Interviewer: The target is a STAS domain-containing protein from Mycobacteriaceae, with this sequence: MTPVGTRRLYRPDPTSVGVHEQWGAASAEARRSQDTLVVFVRGEVDAANCGRLADYLERHAAIAENFVVDTSAVDFFAASALAVLHRVDSCCTRGGMTWRLVAGHAVGRVMRLCGTEDLPQAENLEAALHQADSPPVSVVG

The starting minibinder is: PSRRERIRATIWKLIQEDVERLIRKIAKKRGLPEEVVRREMQKFLKKIKKEFDDYMESGNFIGANKLFAESIEKFQ

In silico complex, binder last:
């Protein structure tokens, strides 16, 4: 048995980890943290790639006990991509699940400009991981 | 203007900026002048203009955003 130095498909435990995907200048990957599946979104999300991101998020929400979308590493977020966040919210609502959004600078800016107020947010990843009963940050508007 | 009217205007402005950004990226990727890509994209987006405007006027901004993103995906 090879110990620590060789990774054989160990990391893709079917219950915990999604495959890294790249769609133009945007990418995502998933990690399990305790009972929570966290999707990390990176780069530039625009109208050309946000549908692929939405499909990815829905697939991971469907297998999650607790779901977090962390957009801290998103550098650009198009207004049309707000539809992705509403797709995730609908998916989780239909499944009887709660989820949390960690909105980074770019995503938060677009949400504020467009008056998006009904999405459940956490201030940071640590807050999102500890329990879903923290009140979400409301979008004023 | 009402809150709905302000949000509609903001989304319009952001979508126009997103279109200009996409034109620059596509032109660079394809090695074409921006004005060529702009003309082609404007012609393509004209096909959805009525439906998009209907969503925006009715305040269905989620529907408008989804329609736009789906159309850009097809343009590529």

Where do they meet?

Designer: At a site combining acidic E44 and D46, small residues such as A47 and A78 to S80, and hydrophobic L113 and C114. The binder's first and third helices cover it. Every structure and outcome here is computed, with no experimental test.

Interviewer: In the first step, do D18M and F68H make the association less stable?

Designer: Yes, it is predicted to be far less stable than the start, our reference. Binder D18 lies against target A78, and F68 against target A47 and S80. The variant has no reliable placement, and neither change can be singled out.

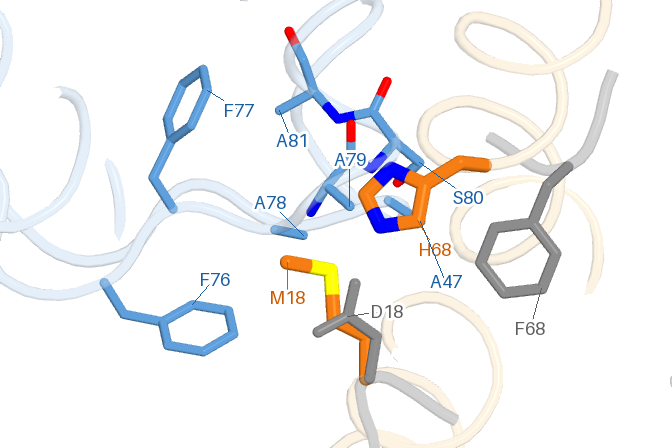
D18M and F68H overlaid on the earlier pose near target A47, A78 and S80, with old side chains gray, new ones orange and target residues blue. Throughout, dashed lines are the polar contacts of just the one model drawn; a bond that most other predictions lack is treated as absent in the text.

Interviewer: Say we add T10F and I72R. Gain, loss, or no real change?

Designer: A large predicted loss. Binder T10 touches target L113, and I72 meets target A47 and A48. The new arrangement is uncertain, but added bulk or charge may fit these nonpolar spots poorly.

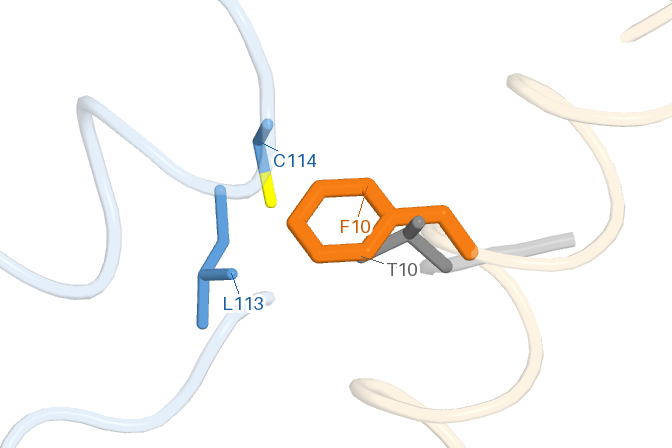
T10F overlaid on the earlier pose beside target L113 and C114.

Interviewer: Give me a call on K29R, E40K and I72M: keep, cut, or indifferent?

Designer: Cut; predicted binding worsens sharply. Binder positions 29 and 40 make no lasting contact, while M72 holds target A47 but loses A48. That hardly explains so large a drop.

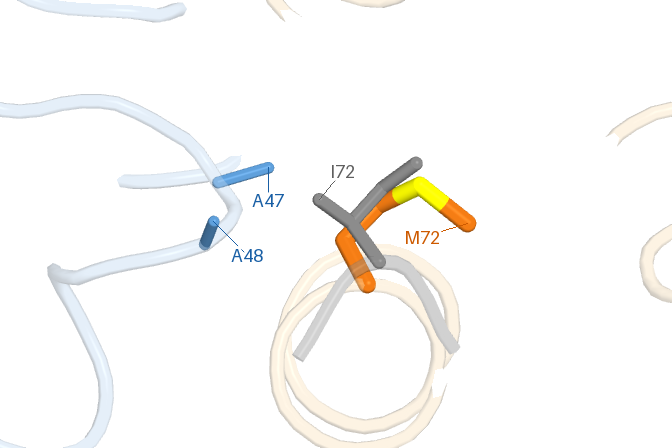
I72M beside target A47 and A48.

Interviewer: Estimate whether W12Y, I23V and I26Y improve, impair, or maintain binding.

Designer: They likely improve it, and this becomes the reference. All lie in the binder's first helix, where only Y26 grazes the target, at A48. Binder L22 loses its packing against target D46. The contacts leave the gain unexplained.

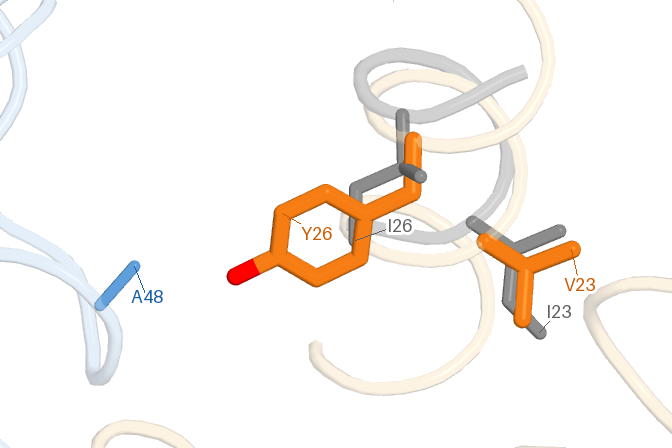
I26Y and I23V with target A48.

Interviewer: I need a binder at least as good as the reference. Does I15S with D18E clear that bar?

Designer: Yes, it surpasses it in the predictions, so both carry forward. Binder E18 retains target A78 and adds hydrogen bonds to S80 and the A47 backbone, perhaps through its longer reach. Binder position 15 loses a faint touch on target S80, while binder A69 and I72 loosen from target A47 and A48, respectively. Either change could be responsible.

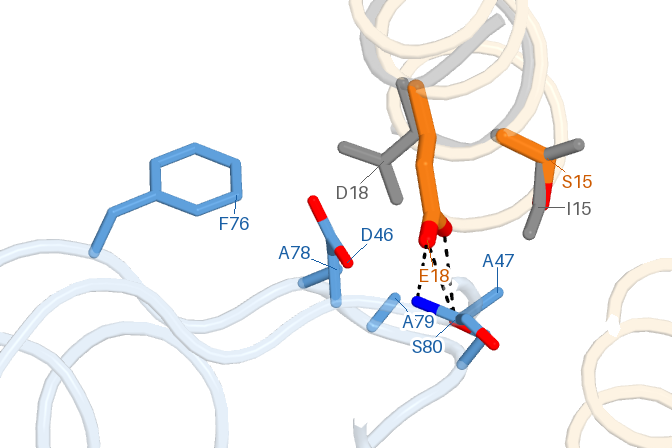
D18E and I15S near target A47, A78 and S80.

Interviewer: Do E18H and R21D destabilize the association?

Designer: Yes, severely, by prediction, leaving no dependable pose. Binder E18 supplies those hydrogen bonds, and R21 forms salt bridges with target E44 and D46 while leaning on F76. Aspartate there would plausibly repel both acids.

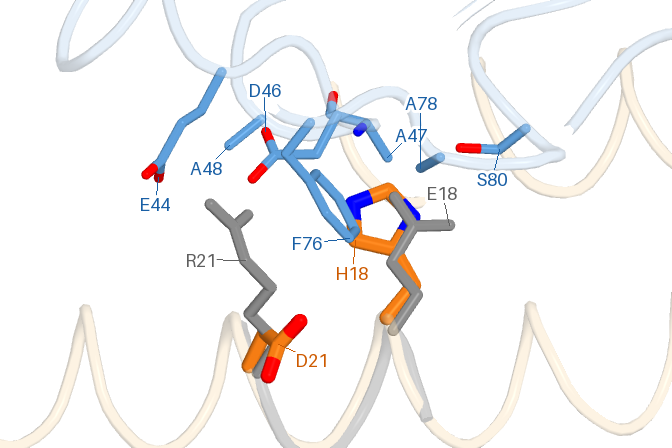
E18H and R21D overlaid on the earlier pose near target E44, D46 and S80.

Interviewer: Suppose the next step is I7Q with F68L. Gain, loss, or neither?

Designer: A predicted loss. Binder position 7 trades packing on target C114 for hydrogen bonds to the C114 and G115 backbones. Binder L68 keeps target S80 but loses A47, and binder E18 gains a bond to the S80 backbone. The polar contacts apparently fail to repay the lost packing.

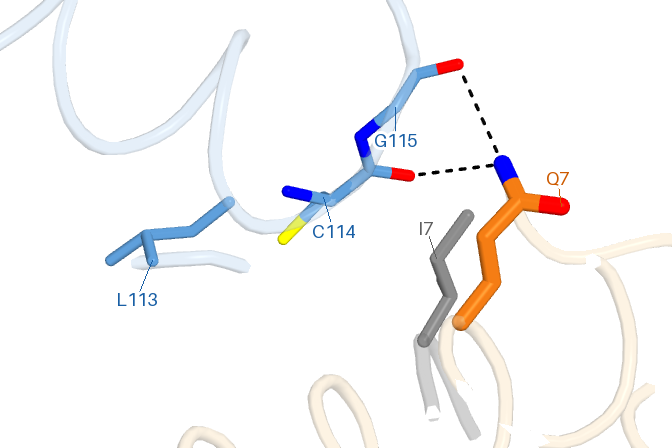
I7Q beside target C114 and G115.

Interviewer: Your call on L32E with N65F: keep, cut, or indifferent?

Designer: Keep; modelled binding improves, giving a new reference. In the binder's third helix, N65 hydrogen-bonds to the target's A79 backbone and touches S80. F65 instead nestles against target A79, S80, L82 and C114, suggesting useful hydrophobic burial. Binder L14 also gains target L113, while binder Q76 leaves target A48. The loop change L32E makes no stable contact, though it may contribute.

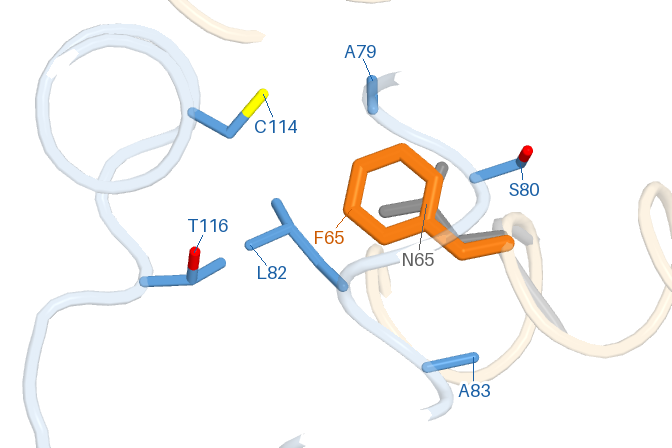
N65F among target A79, S80, L82 and C114.

Interviewer: Would I7M, F65W and A69L improve, impair, or maintain binding?

Designer: Likely impair it greatly. Binder I7 and F65 both rest on target C114, and binder A69 skims target A47, C50 and S80. Crowding is plausible, but no trustworthy pose emerges to show it.

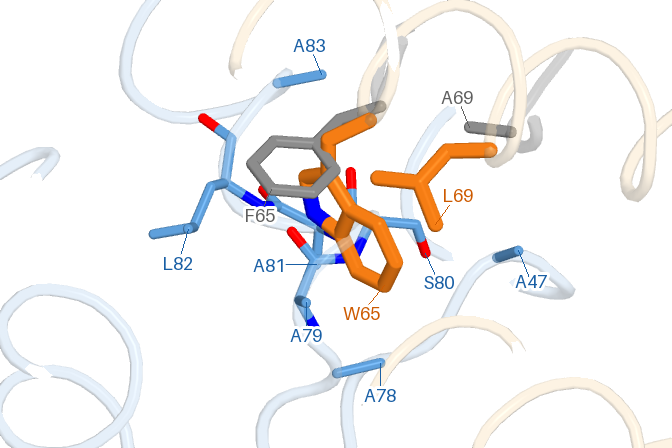
F65W and A69L overlaid on the earlier pose near target A47, S80 and L82.

Interviewer: Does a variant with I11H, L22F and F65N at least match the reference?

Designer: No, it is predicted to fall far short, with its placement unresolved. Binder I11 and F65 offer target C114 nonpolar surfaces that polar replacements probably cannot. Binder L22 only brushes target D46 to A48.

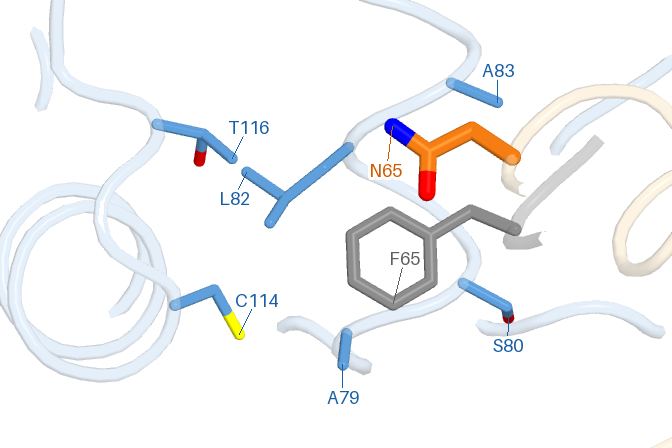
F65N overlaid on the earlier pose near target A79, L82 and C114.

Interviewer: Do T10L and K25V make the complex less stable?

Designer: Yes, much less, as modelled. Binder position 10 still meets target L113, but valine cannot keep K25's salt bridge to target D46. Binder R21 loses its D46 bridge too, and binder I7 and F65 lose target C114 and L82, respectively. Fresh packing elsewhere seems not to compensate.

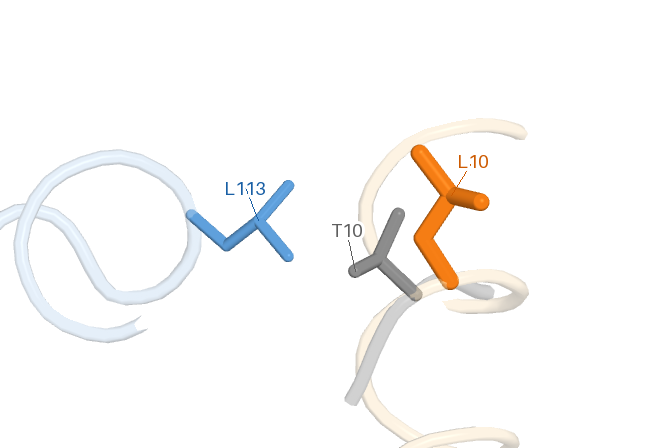
T10L beside target L113, with the old binder overlaid on the new pose.

Interviewer: Say we introduce I7V, K25L and Q76Y. Does binding gain, lose, or hold?

Designer: It is expected to lose. Binder V7 still reaches target C114, and position 76 stays unengaged. The missing salt bridge from binder K25 to target D46 is the likeliest cause.

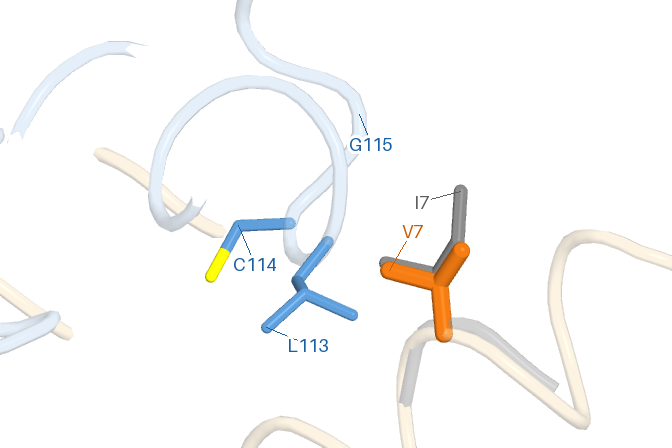
I7V beside target L113 and C114.

Interviewer: Keep, cut, or indifferent on E18D, D54E and N60D?

Designer: Indifferent; computed binding is about flat, so the reference stands. Binder D18 keeps target A78 and hydrogen-bonds to the A79 backbone instead of A47 and S80. Binder I72 regains target A48, and positions 54 and 60 have no regular partner. Either acid seems workable at 18.

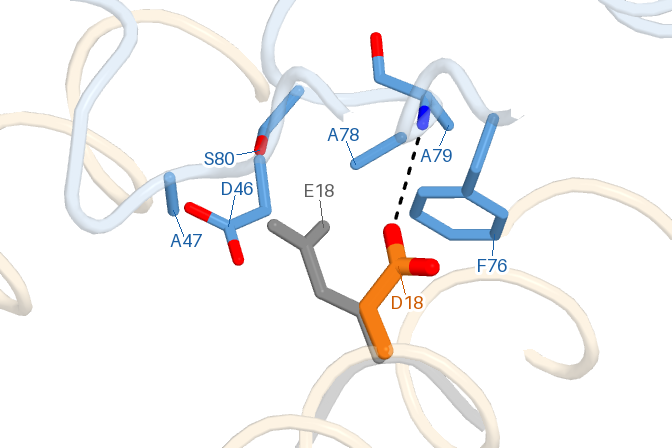
E18D near target A47, A79 and S80.

Interviewer: What is your estimate for E18N with R21I?

Designer: They likely impair binding heavily, and the pose becomes uncertain. Isoleucine cannot reproduce binder R21's bridges to target E44 and D46, and asparagine may miss binder E18's hydrogen bonds.

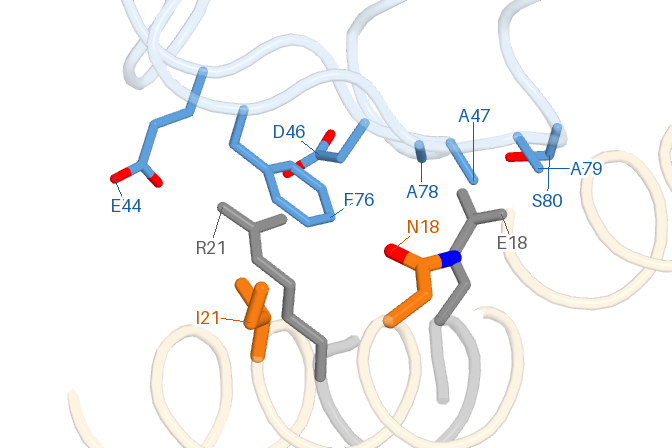
E18N and R21I near target E44, D46 and F76.

Interviewer: Do I7R, I11V and Q76N together meet the reference's standard?

Designer: No, the prediction falls well below it, with no clear placement. Binder Q76 has no steady partner, but I7 and I11 both press on target C114, where added charge or a shorter side chain may spoil the fit.

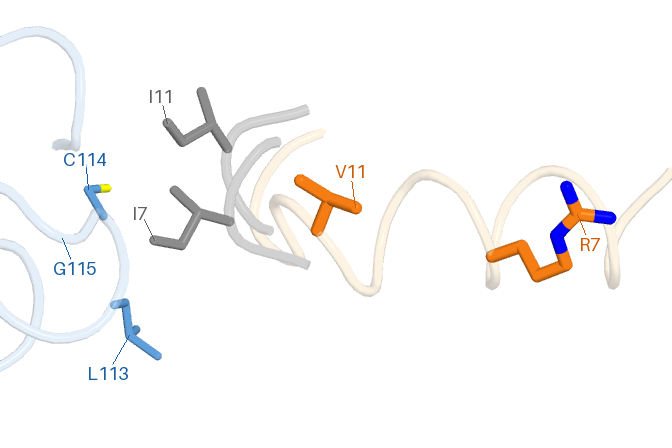
I7R and I11V overlaid on the earlier pose near target L113 and C114.

Interviewer: Does I7L with A69L weaken the association?

Designer: Yes, the predicted weakening is large, and the new contacts are unclear. Leucine reshapes binder position 7 beside target C114 and enlarges position 69 near target A47 and S80. Both steps containing A69L fare badly, though neither isolates it.

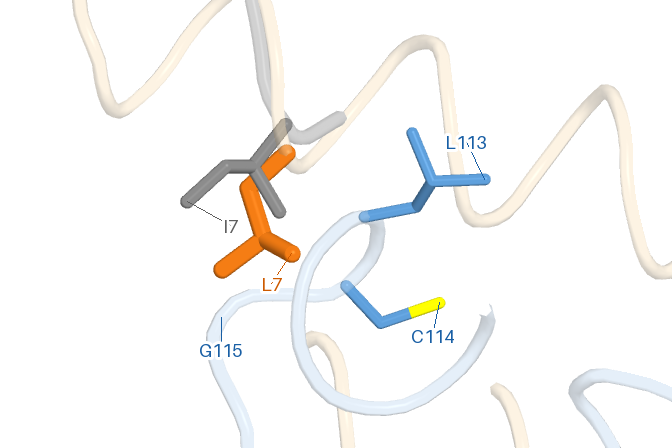
I7L overlaid on the earlier pose beside target C114.

Interviewer: And with L22K and K25V: gain, loss, or no real change?

Designer: A steep computed loss, without a credible pose. Binder K25's bridge to target D46 is removed, and lysine at binder position 22, where leucine only grazes that acid, apparently cannot substitute.

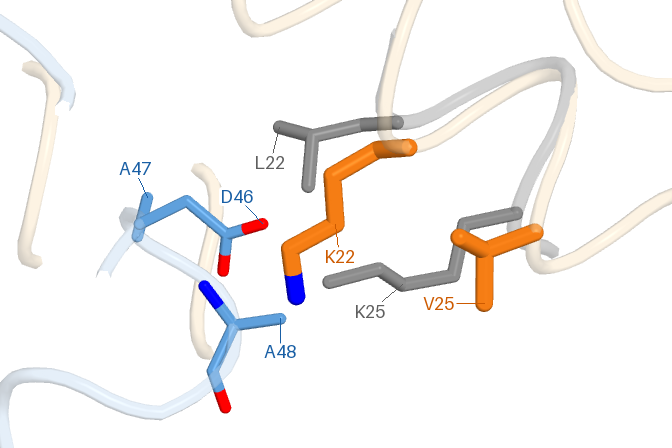
L22K and K25V overlaid on the earlier pose near target D46, A47 and A48.

Interviewer: Which design comes out best?

Designer: The one carrying W12Y, I15S, D18E, I23V, I26Y, L32E and N65F. It is predicted to bind far better than the start, with a confidently modelled interface: PSRRERIRATIYKLSQEEVERLVRKYAKKRGEPEEVVRREMQKFLKKIKKEFDDYMESGNFIGAFKLFAESIEKFQ

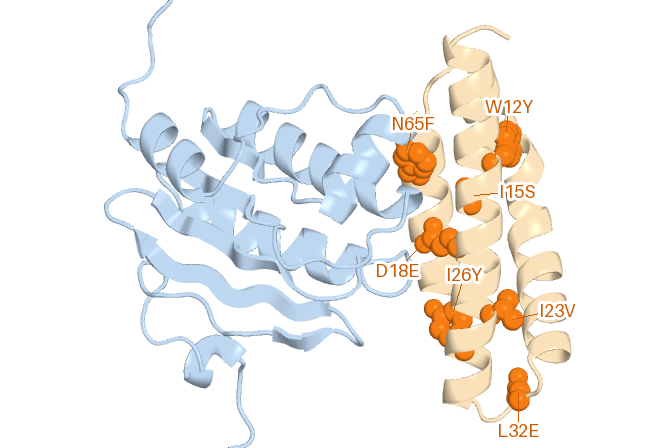
The final complex, with the target pale blue, the binder pale orange and changed side chains as orange spheres.

Interviewer: What does this target want from a binder?

Designer: The predictions favor nonpolar packing from binder I7, T10, I11 and L14 around target L113 and C114. Further along that helix, they favor an acid at 18 that accepts hydrogen bonds, and positive R21 and K25 facing the target's E44 and D46 patch. On the binder's third helix, they favor hydrophobic side chains: I62 against target H86 and T116, F65 against target A79, S80, L82 and C114, and F68 and I72 over target A47.

They disfavor removing those charges, putting polar groups at the hydrophobic contacts, and adding bulk beyond binder F65 and A69. Since every step combines changes, each single-position preference remains an inference.